# Minibinder design against a chalcone isomerase domain-containing protein from Gammaproteobacteria

Target sequence: MIYKVSFLLIALMSVKQTFAEELTTAPLYKQYDSWSYDHYRVITNNTRTLWFVDYYAISHRQNAQGDNALILTFIPDKLTQQKVRTATIEALEGSNLGINIHDPSIQKLANSLSVSLVKGDVIAIIYNGKSMQVQHNSDVIYQARSTSQQSMALSNIWLGESPVDDLL

Starting binder: MNLTLELDERGKYHLMGYIRGDLKEKEFKDEEELLARYRRHRNSKSPENREFARHLMRLIEEHRRLRREEAQ

Computed backbone of the complex, before any changes:
């Protein structure tokens, strides 16, 4: 019952940030070469499901140094940019106790990850000991130092103490 | 939670609900597939999936009760 009120408030606060987000993120990461994750071995594969709906397959991989990669393959025909943003923020808040969601570095991560997705789209989150890179279908959409708060917060969604689900 | 479960003429179950503002429906071949979905979620770390599992089992038990009453 309470959830109906929350949805209404979210809809009323719908801001046209999509245009600004696309302008601020796309050219920033165009210069980065996309990394291969072929040398990361599969540790666990699973499917993120909410009730009876499958949202993405996830593959947890590690390289020889123990660095992680998380490869998400999306299942729904379409997820809008706004739905992706909302889900990303909810996952960051739920998996990171005490996170300041308004921190500029967290907002920049969330904005960069907020892309519309179609069936078969791949989001790859790759750690290499020094840096973390996020790709959408092999296009780099975000990169930061692996030890930064936002890089650690992102991995906590699946690999932390309070993950979104029992996937890995 | 707005979740409904219906058994059709072919003996298949149809589970329907609103998920993230969208009406979703899924067909399950038999009760065993429903129980498998229940078991997948009953001890999930996801509170939403645990709540779903509780409601699903309640609906399964209601259908079991109705069928027992019809057999009398």
């Amino acid at each position: 019952m309470i959830y109906k009120v929350s949805f209404l408030l979210i809809a009323l606060m719908s801001v046209k940030q999509t245009f600004a987000e696309e302008l601020t993120t796309a050219p920033l990461y165009k210069q980065y070469d996309s990394w291969s994750y072929d040398h990361y071995r599969v540790i666990t594969n699973n499917t993120r499901t909410l009730w009876f709906v499958d949202y993405y397959a996830i593959s947890h991989r590690q390289n020889a140094q123990g660095d992680n990669a998380l490869i998400l393959t999306f299942i729904p025909d379409k997820l809008t940019q706004q739905k992706v943003r909302t889900a990303t923020i909810e996952a960051l808040e739920g998996s990171n106790l005490g996170i300041n969601i308004h921190d500029p570095s967290i907002q920049k991560l969330a904005n960069s990850l907020s892309v519309s997705l179609v069936k078969g789209d791949v989001i790859a989150i790759i750690y290499n000991g020094k840096s973390m890179q996020v790709q959408h279908n092999s296009d780099v959409i975000y990169q930061a130092r692996s030890t930064s708060q936002q890089s650690m917060a992102l991995s906590n969604i699946w690999l932390g103490e309070s993950p979104v689900d029992d996937l890995l | 939670m707005n979740l409904t479960l219906e058994l059709d003429e072919r003996g298949k179950y149809h589970l329907m609900g609103y998920i993230r503002g969208d009406l979703k429906e899924k067909e399950f071949k038999d009760e065993e597939e429903l129980l498998a979905r229940y078991r997948r979620h009953r001890n999930s770390k996801s509170p939403e999936n645990r709540e779903f599992a509780r409601h699903l089992m309640r609906l399964i038990e209601e259908h079991r009760r109705l069928r027992r009453e019809e057999a009398q």

All structures and outcomes here were predicted by computation and judged at the binding interface, not measured.

## Round 1: K24V and N49R

K to V at position 24 and N to R at position 49 likely made a far poorer binder than the starting design. In the binder's third strand, K24 had rested against target F52 and V53. In its second helix, N49 had hydrogen-bonded to target D165 and the backbone of T49 and W51. Arginine may have been too long for that role, but no reliable pose emerged to show it.

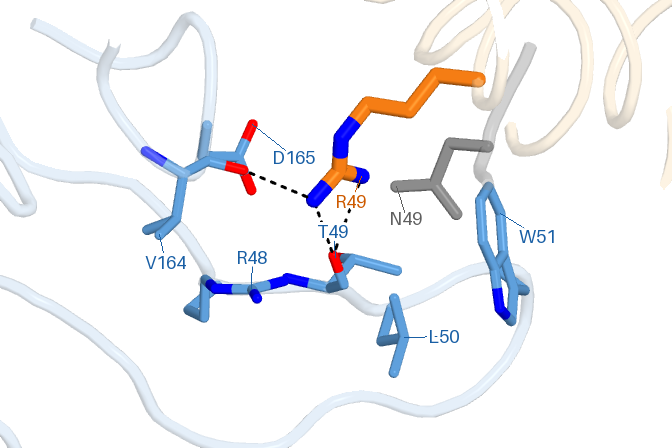
Binder N49R beside target T49, W51 and D165, with the old side chain gray, the new one orange and target residues blue. Only one of the repeated predictions is pictured each time, with dashes for its possible hydrogen bonds; the description keeps to bonds found in a majority of the models.

## Round 2: D22A and K26M

Predicted binding decreased with D to A at position 22 and K to M at position 26, both in the third strand. M26 lay against target F52 as lysine had, but alanine could not keep D22's salt bridge to target K83. Binder R20 also lost its bridge to target E90, so weaker charge pairing was a plausible cause.

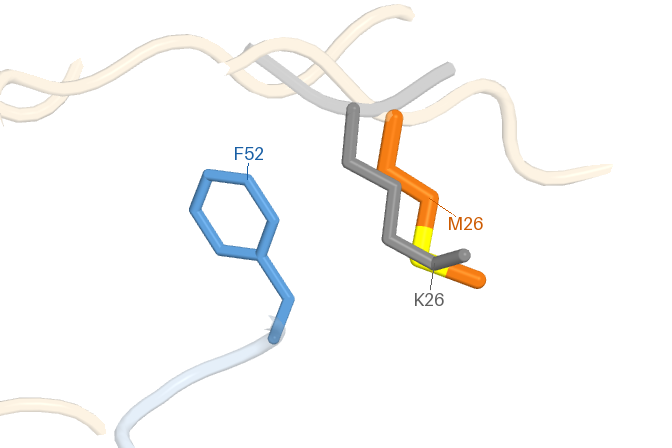
Binder K26M beside target F52.

## Round 3: S44K and F52Y

What S to K at position 44 and F to Y at position 52 did was sharply reduce predicted binding. Loop residue 44 traded a hydrogen bond with target D165 for a salt bridge, and binder Y52, in the second helix, still met target W51 and F52. However, binder H41 lost its packing on target W51, and N49 its bond to target T49. The larger side chains may have unsettled their neighbors.

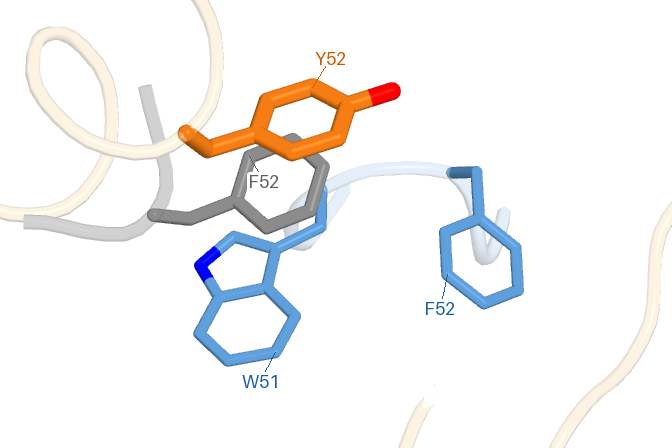
Binder F52Y beside target W51 and F52.

## Round 4: L15N and K45E

L to N at position 15 and K to E at position 45 likely gave a much weaker binder, with no dependable pose. L15, in the second strand, had covered target F52, and loop residue K45 had lain against target D166. A polar group beside an aromatic ring and an acid beside an acidic loop could each have hurt.

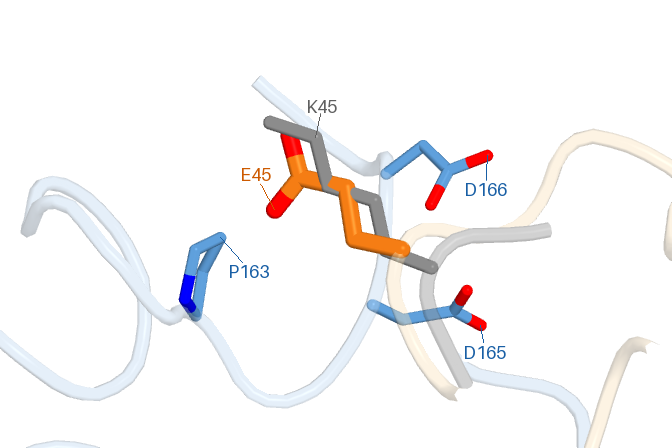
Binder K45E, laid onto the earlier design's pose, near target P163, D165 and D166.

## Round 5: L15R and E48F

A large decrease in predicted binding followed L to R at position 15 and E to F at position 48. E48, in the second helix, had leaned on target L50, but the variant could not be placed reliably. Both replacements of L15 so far had been polar, suggesting that target F52 needed a hydrophobic partner there.

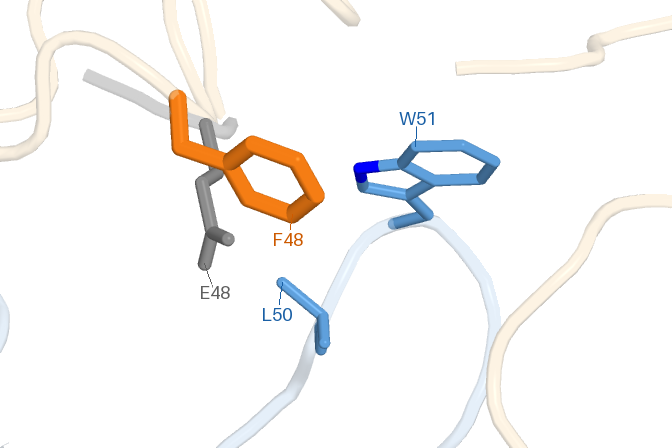
Binder E48F, laid onto the earlier design's pose, near target L50 and W51.

## Round 6: L3V and L15V

L to V at position 3 and L to V at position 15 boosted predicted binding, and this variant became the working design. V3, in the N-terminal loop, kept the contact with target W51, and V15 kept that with target F52, which binder F28 now also reached. The smaller hydrophobic side chains perhaps let the surfaces settle together, though neither was tested alone.

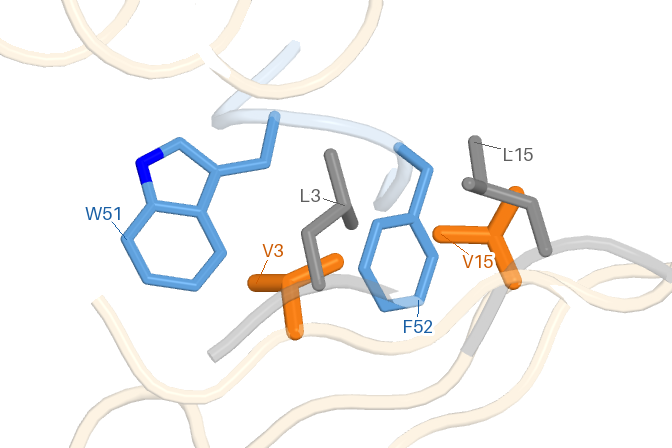
Binder L3V and L15V beside target W51 and F52.

## Round 7: E25L and H41S

With E to L at position 25 and H to S at position 41, the binder was likely poorer than the working design. Strand residue 25 only grazed target F52 in either form. H41, in the first helix, had packed against target T49 and W51 and bonded to the W51 backbone, whereas serine hardly reached W51. New salt bridges from binder R37 and R40 to target D54 apparently did not compensate.

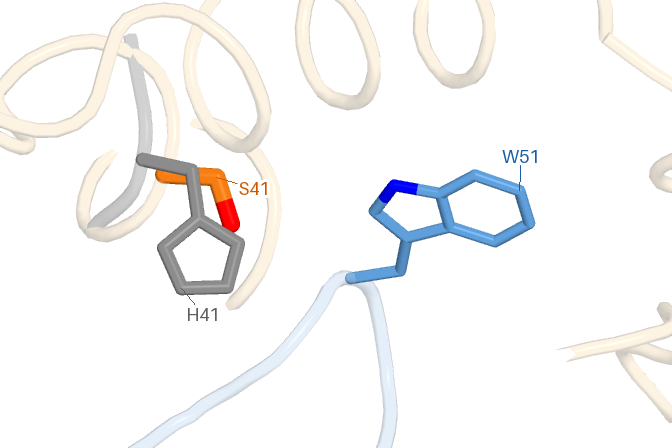
Binder H41S beside target W51, with the old binder laid onto the new pose.

## Round 8: K24L and F52Y

Modelled binding fell with K to L at position 24 and F to Y at position 52. Leucine kept the contact with target F52 but missed V53, which the longer lysine had reached. Binder Y52 retained both aromatic partners, although its added hydroxyl may have suited that hydrophobic patch poorly.

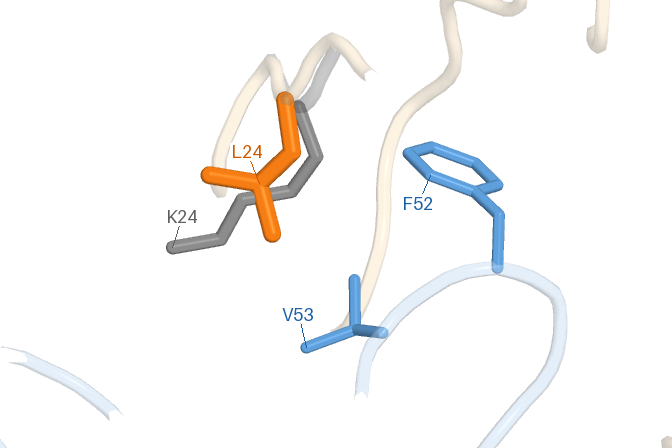
Binder K24L beside target F52 and V53, with the old binder laid onto the new pose.

## Round 9: R40V and F52V

R to V at position 40 and F to V at position 52 greatly reduced predicted binding. In the first helix, V40 lost arginine's hydrogen bond to the target T47 backbone. Binder V52 touched target W51 but no longer F52, and binder R37 and S44 lost their bonds to target W51 and D165. Shortening both side chains probably removed polar and aromatic support together.

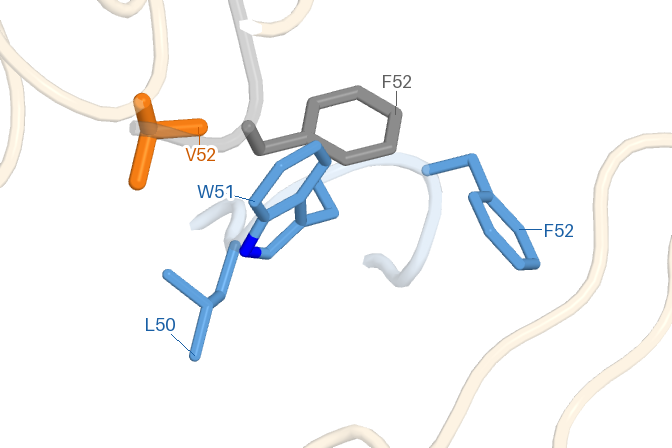
Binder F52V beside target L50, W51 and F52.

## Round 10: E25S and E48F

E to S at position 25 and E to F at position 48 likely produced a weaker binder than the working design. Position 25 remained peripheral. F48 kept a backbone hydrogen bond to target W51 but lost glutamate's packing against target L50, suggesting that the rigid ring fitted less well than the flexible chain.

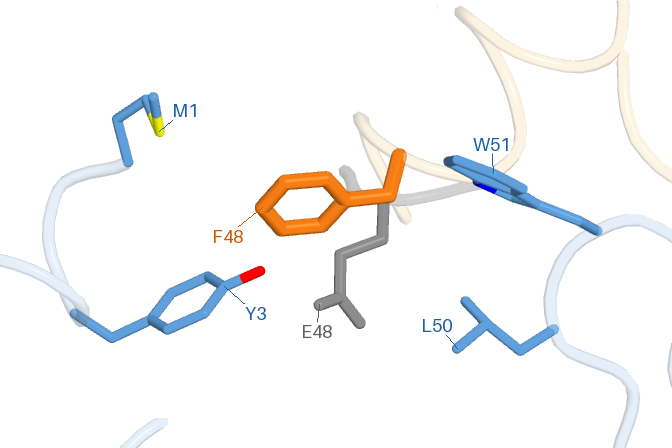
Binder E48F beside target L50 and W51.

## Round 11: M1G and Y18R

The computed change in binding for M to G at position 1 and Y to R at position 18 was a decrease. Strand residue 18 scarcely met target W51 before or after. The binder's M1 had packed against that tryptophan, and glycine left no side chain to cover it, a plausible source of the loss. Binder F28 also came away from target F52.

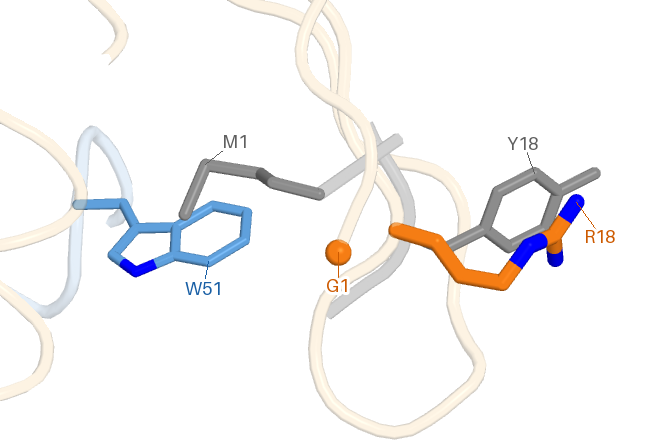
Binder M1G and Y18R near target W51.

## Round 12: R40F and S44Y

R to F at position 40 and S to Y at position 44 cut predicted binding sharply. F40 only brushed target T49, and Y44 found no stable partner. The hydrogen bonds to target T47 and D165 were gone, as was binder K45's contact with target P163. Bulky rings seemed poor substitutes along this polar edge.

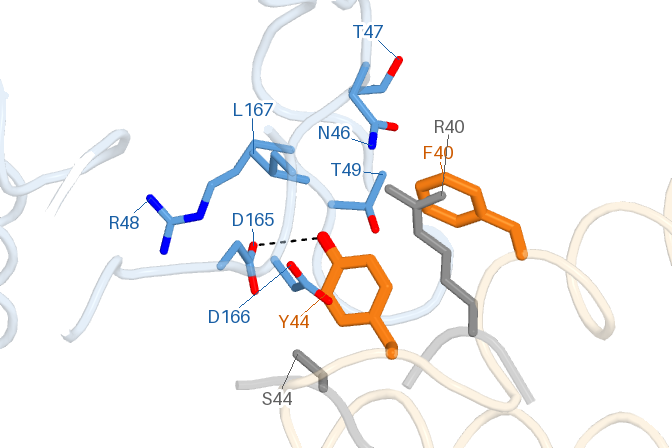
Binder R40F and S44Y near target T47, T49 and D165.

## Round 13: M1E and E48Y

M to E at position 1 and E to Y at position 48 likely yielded a far poorer binder than the working design. Like glycine, glutamate at position 1 gave up the packing on target W51, and like phenylalanine, Y48 lost target L50. Binder S44 and K45 also lost contacts with target D165 and P163, which may have deepened the drop.

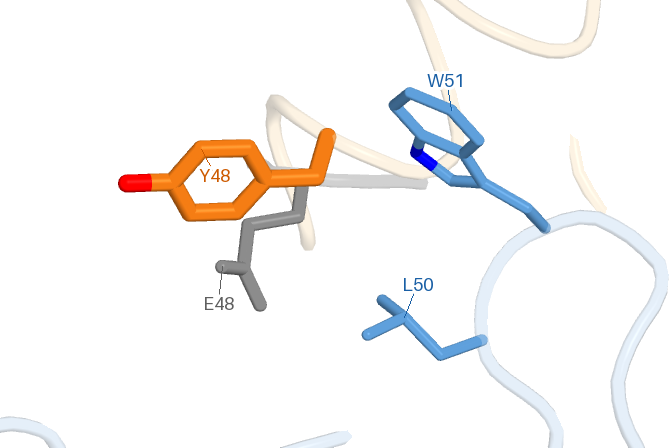
Binder E48Y beside target L50 and W51.

## Round 14: V15I and I19L

Predicted binding increased with V to I at position 15 and I to L at position 19, and both second-strand mutations entered the working design. I15 stayed against target F52. L19 kept target L50, W51 and V53 while exchanging F52 for Y55, and binder R37 gained a salt bridge to target D54. The pair may have spread hydrophobic coverage more effectively, although their shares could not be separated.

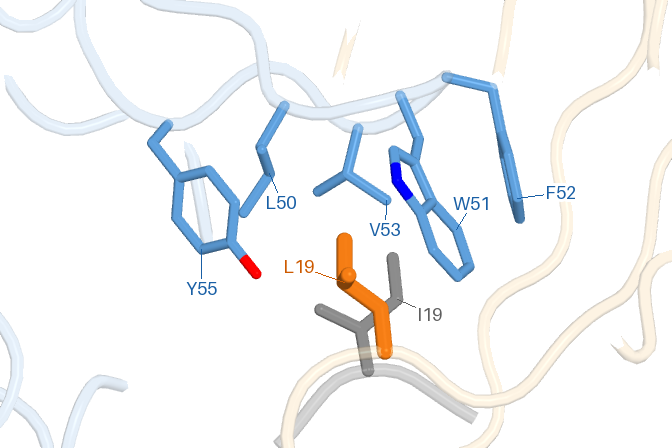
Binder I19L among target L50, W51, F52, V53 and Y55.

## Round 15: Y18M and R40T

Y to M at position 18 and R to T at position 40 lowered expected binding. Position 18 again stayed at the fringe of target W51. R40 had been hydrogen-bonding to target N46 and the T47 backbone, and threonine, though polar, was apparently too short to do so. Binder N49 also lost its bond to target D165.

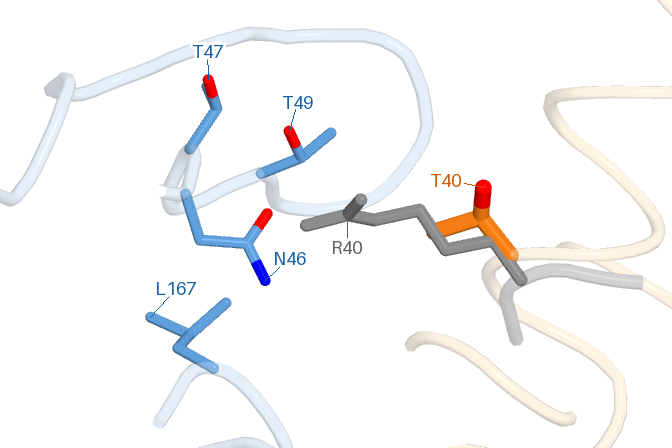
Binder R40T near target N46, T47 and T49.

## Round 16: K24Y and R40T

K to Y at position 24 and R to T at position 40 likely made a poorer binder than the working design. Y24 preserved the contacts with target F52 and V53. T40 again had no lasting partner, and the bond from binder N49 to target D165 again vanished. The repetition pointed toward the missing arginine, without clearing the tyrosine.

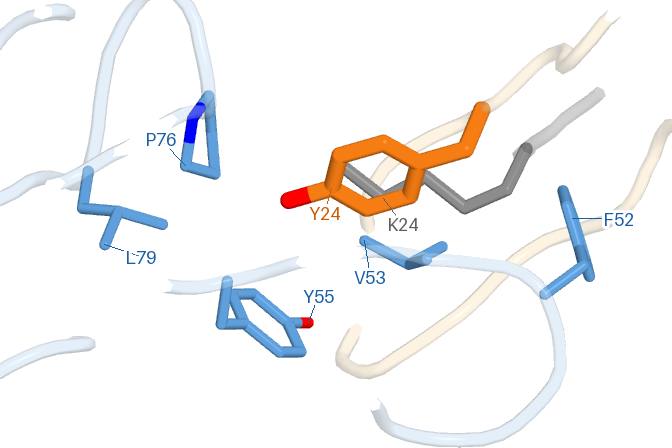
Binder K24Y beside target F52, V53 and Y55.

## Round 17: V3L and R20M

An increase in predicted binding came with V to L at position 3 and R to M at position 20, and both were carried forward. Position 3 regained its original leucine, still against target W51. Loop residue 20 gave up its salt bridge to target E90, kept its backbone bond to K83, and now packed against Y55 and K83. That nonpolar contact may have outweighed the charge pair, helped by new hydrogen bonds from binder R40 and S46 to target T49 and R48, respectively.

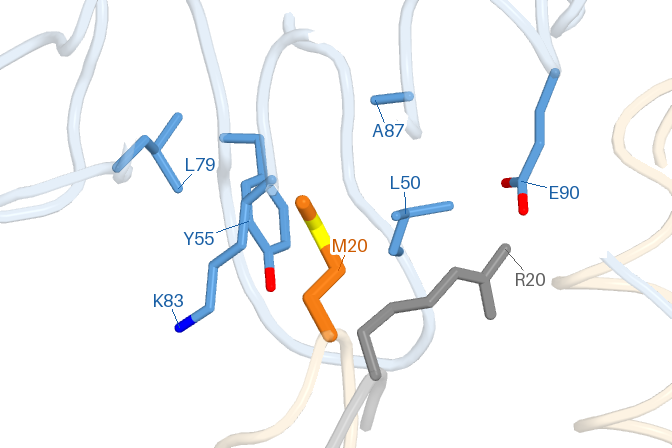
Binder R20M near target Y55, K83 and E90.

## Round 18: K24W and K26W

K to W at position 24 and K to W at position 26 greatly reduced modelled binding, so the working design stood. Both tryptophans kept the lysines' contacts, position 24 with target F52 and V53 and position 26 with F52. The contacts did not explain the drop.

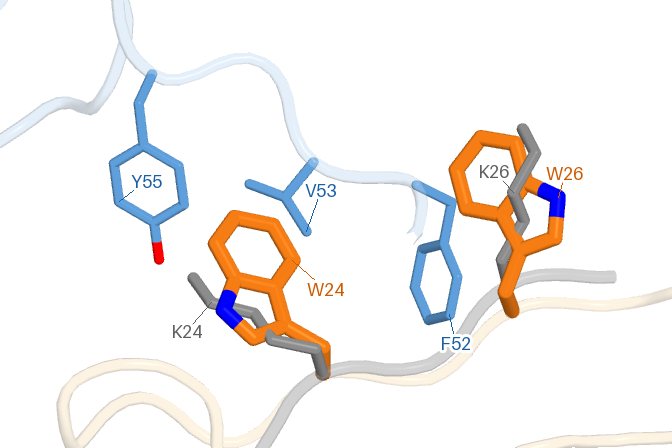
Binder K24W and K26W beside target F52, V53 and Y55.

## The final design

The best design came from round 17 and was predicted to bind far better than the start, with a confidently modelled interface. Its net mutations were L to I at position 15, I to L at position 19 and R to M at position 20.

Final binder: MNLTLELDERGKYHIMGYLMGDLKEKEFKDEEELLARYRRHRNSKSPENREFARHLMRLIEEHRRLRREEAQ

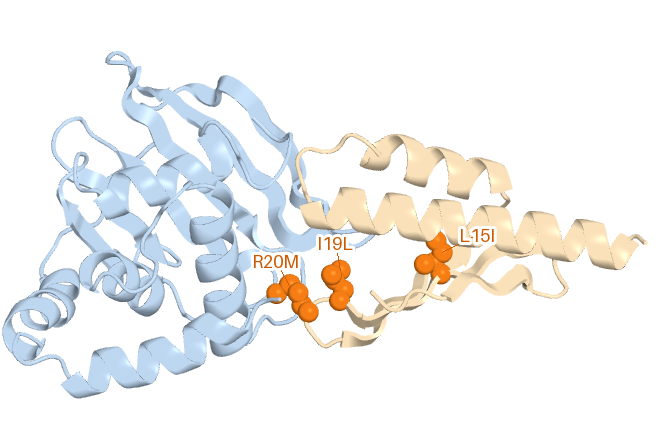
The whole final complex, with the target pale blue, the binder pale orange and side chains that differ from the start as orange spheres.

## What the target wanted from a binder

The predictions favored hydrophobic cover for the target stretch from L50 to Y55, especially W51 and F52. On the binder, this meant methionine at position 1, aliphatic side chains at 3, 15 and 19, methionine at 20 and phenylalanine at 52. Lysines at 24 and 26 lay along the same patch, and no variant replacing either improved.

Around that core, the predictions favored keeping the binder's polar contacts: R37, H41 and N49 to the target W51 backbone, R40 to target T49, and D22 to target K83. Binder S44 and K45 met the acidic loop at target D165 and D166, while binder E48 ended up paired with target R48.

The mutations to avoid, with the caveat that all were tested in pairs, were polar residues at binder position 15, shorter side chains at 40 or 41, bulky ones at 44, and aromatic rings at 24, 40 or 48. Extra salt bridges were a poor guide, since those to target D54 appeared in several variants predicted to bind worse and were absent from the final design.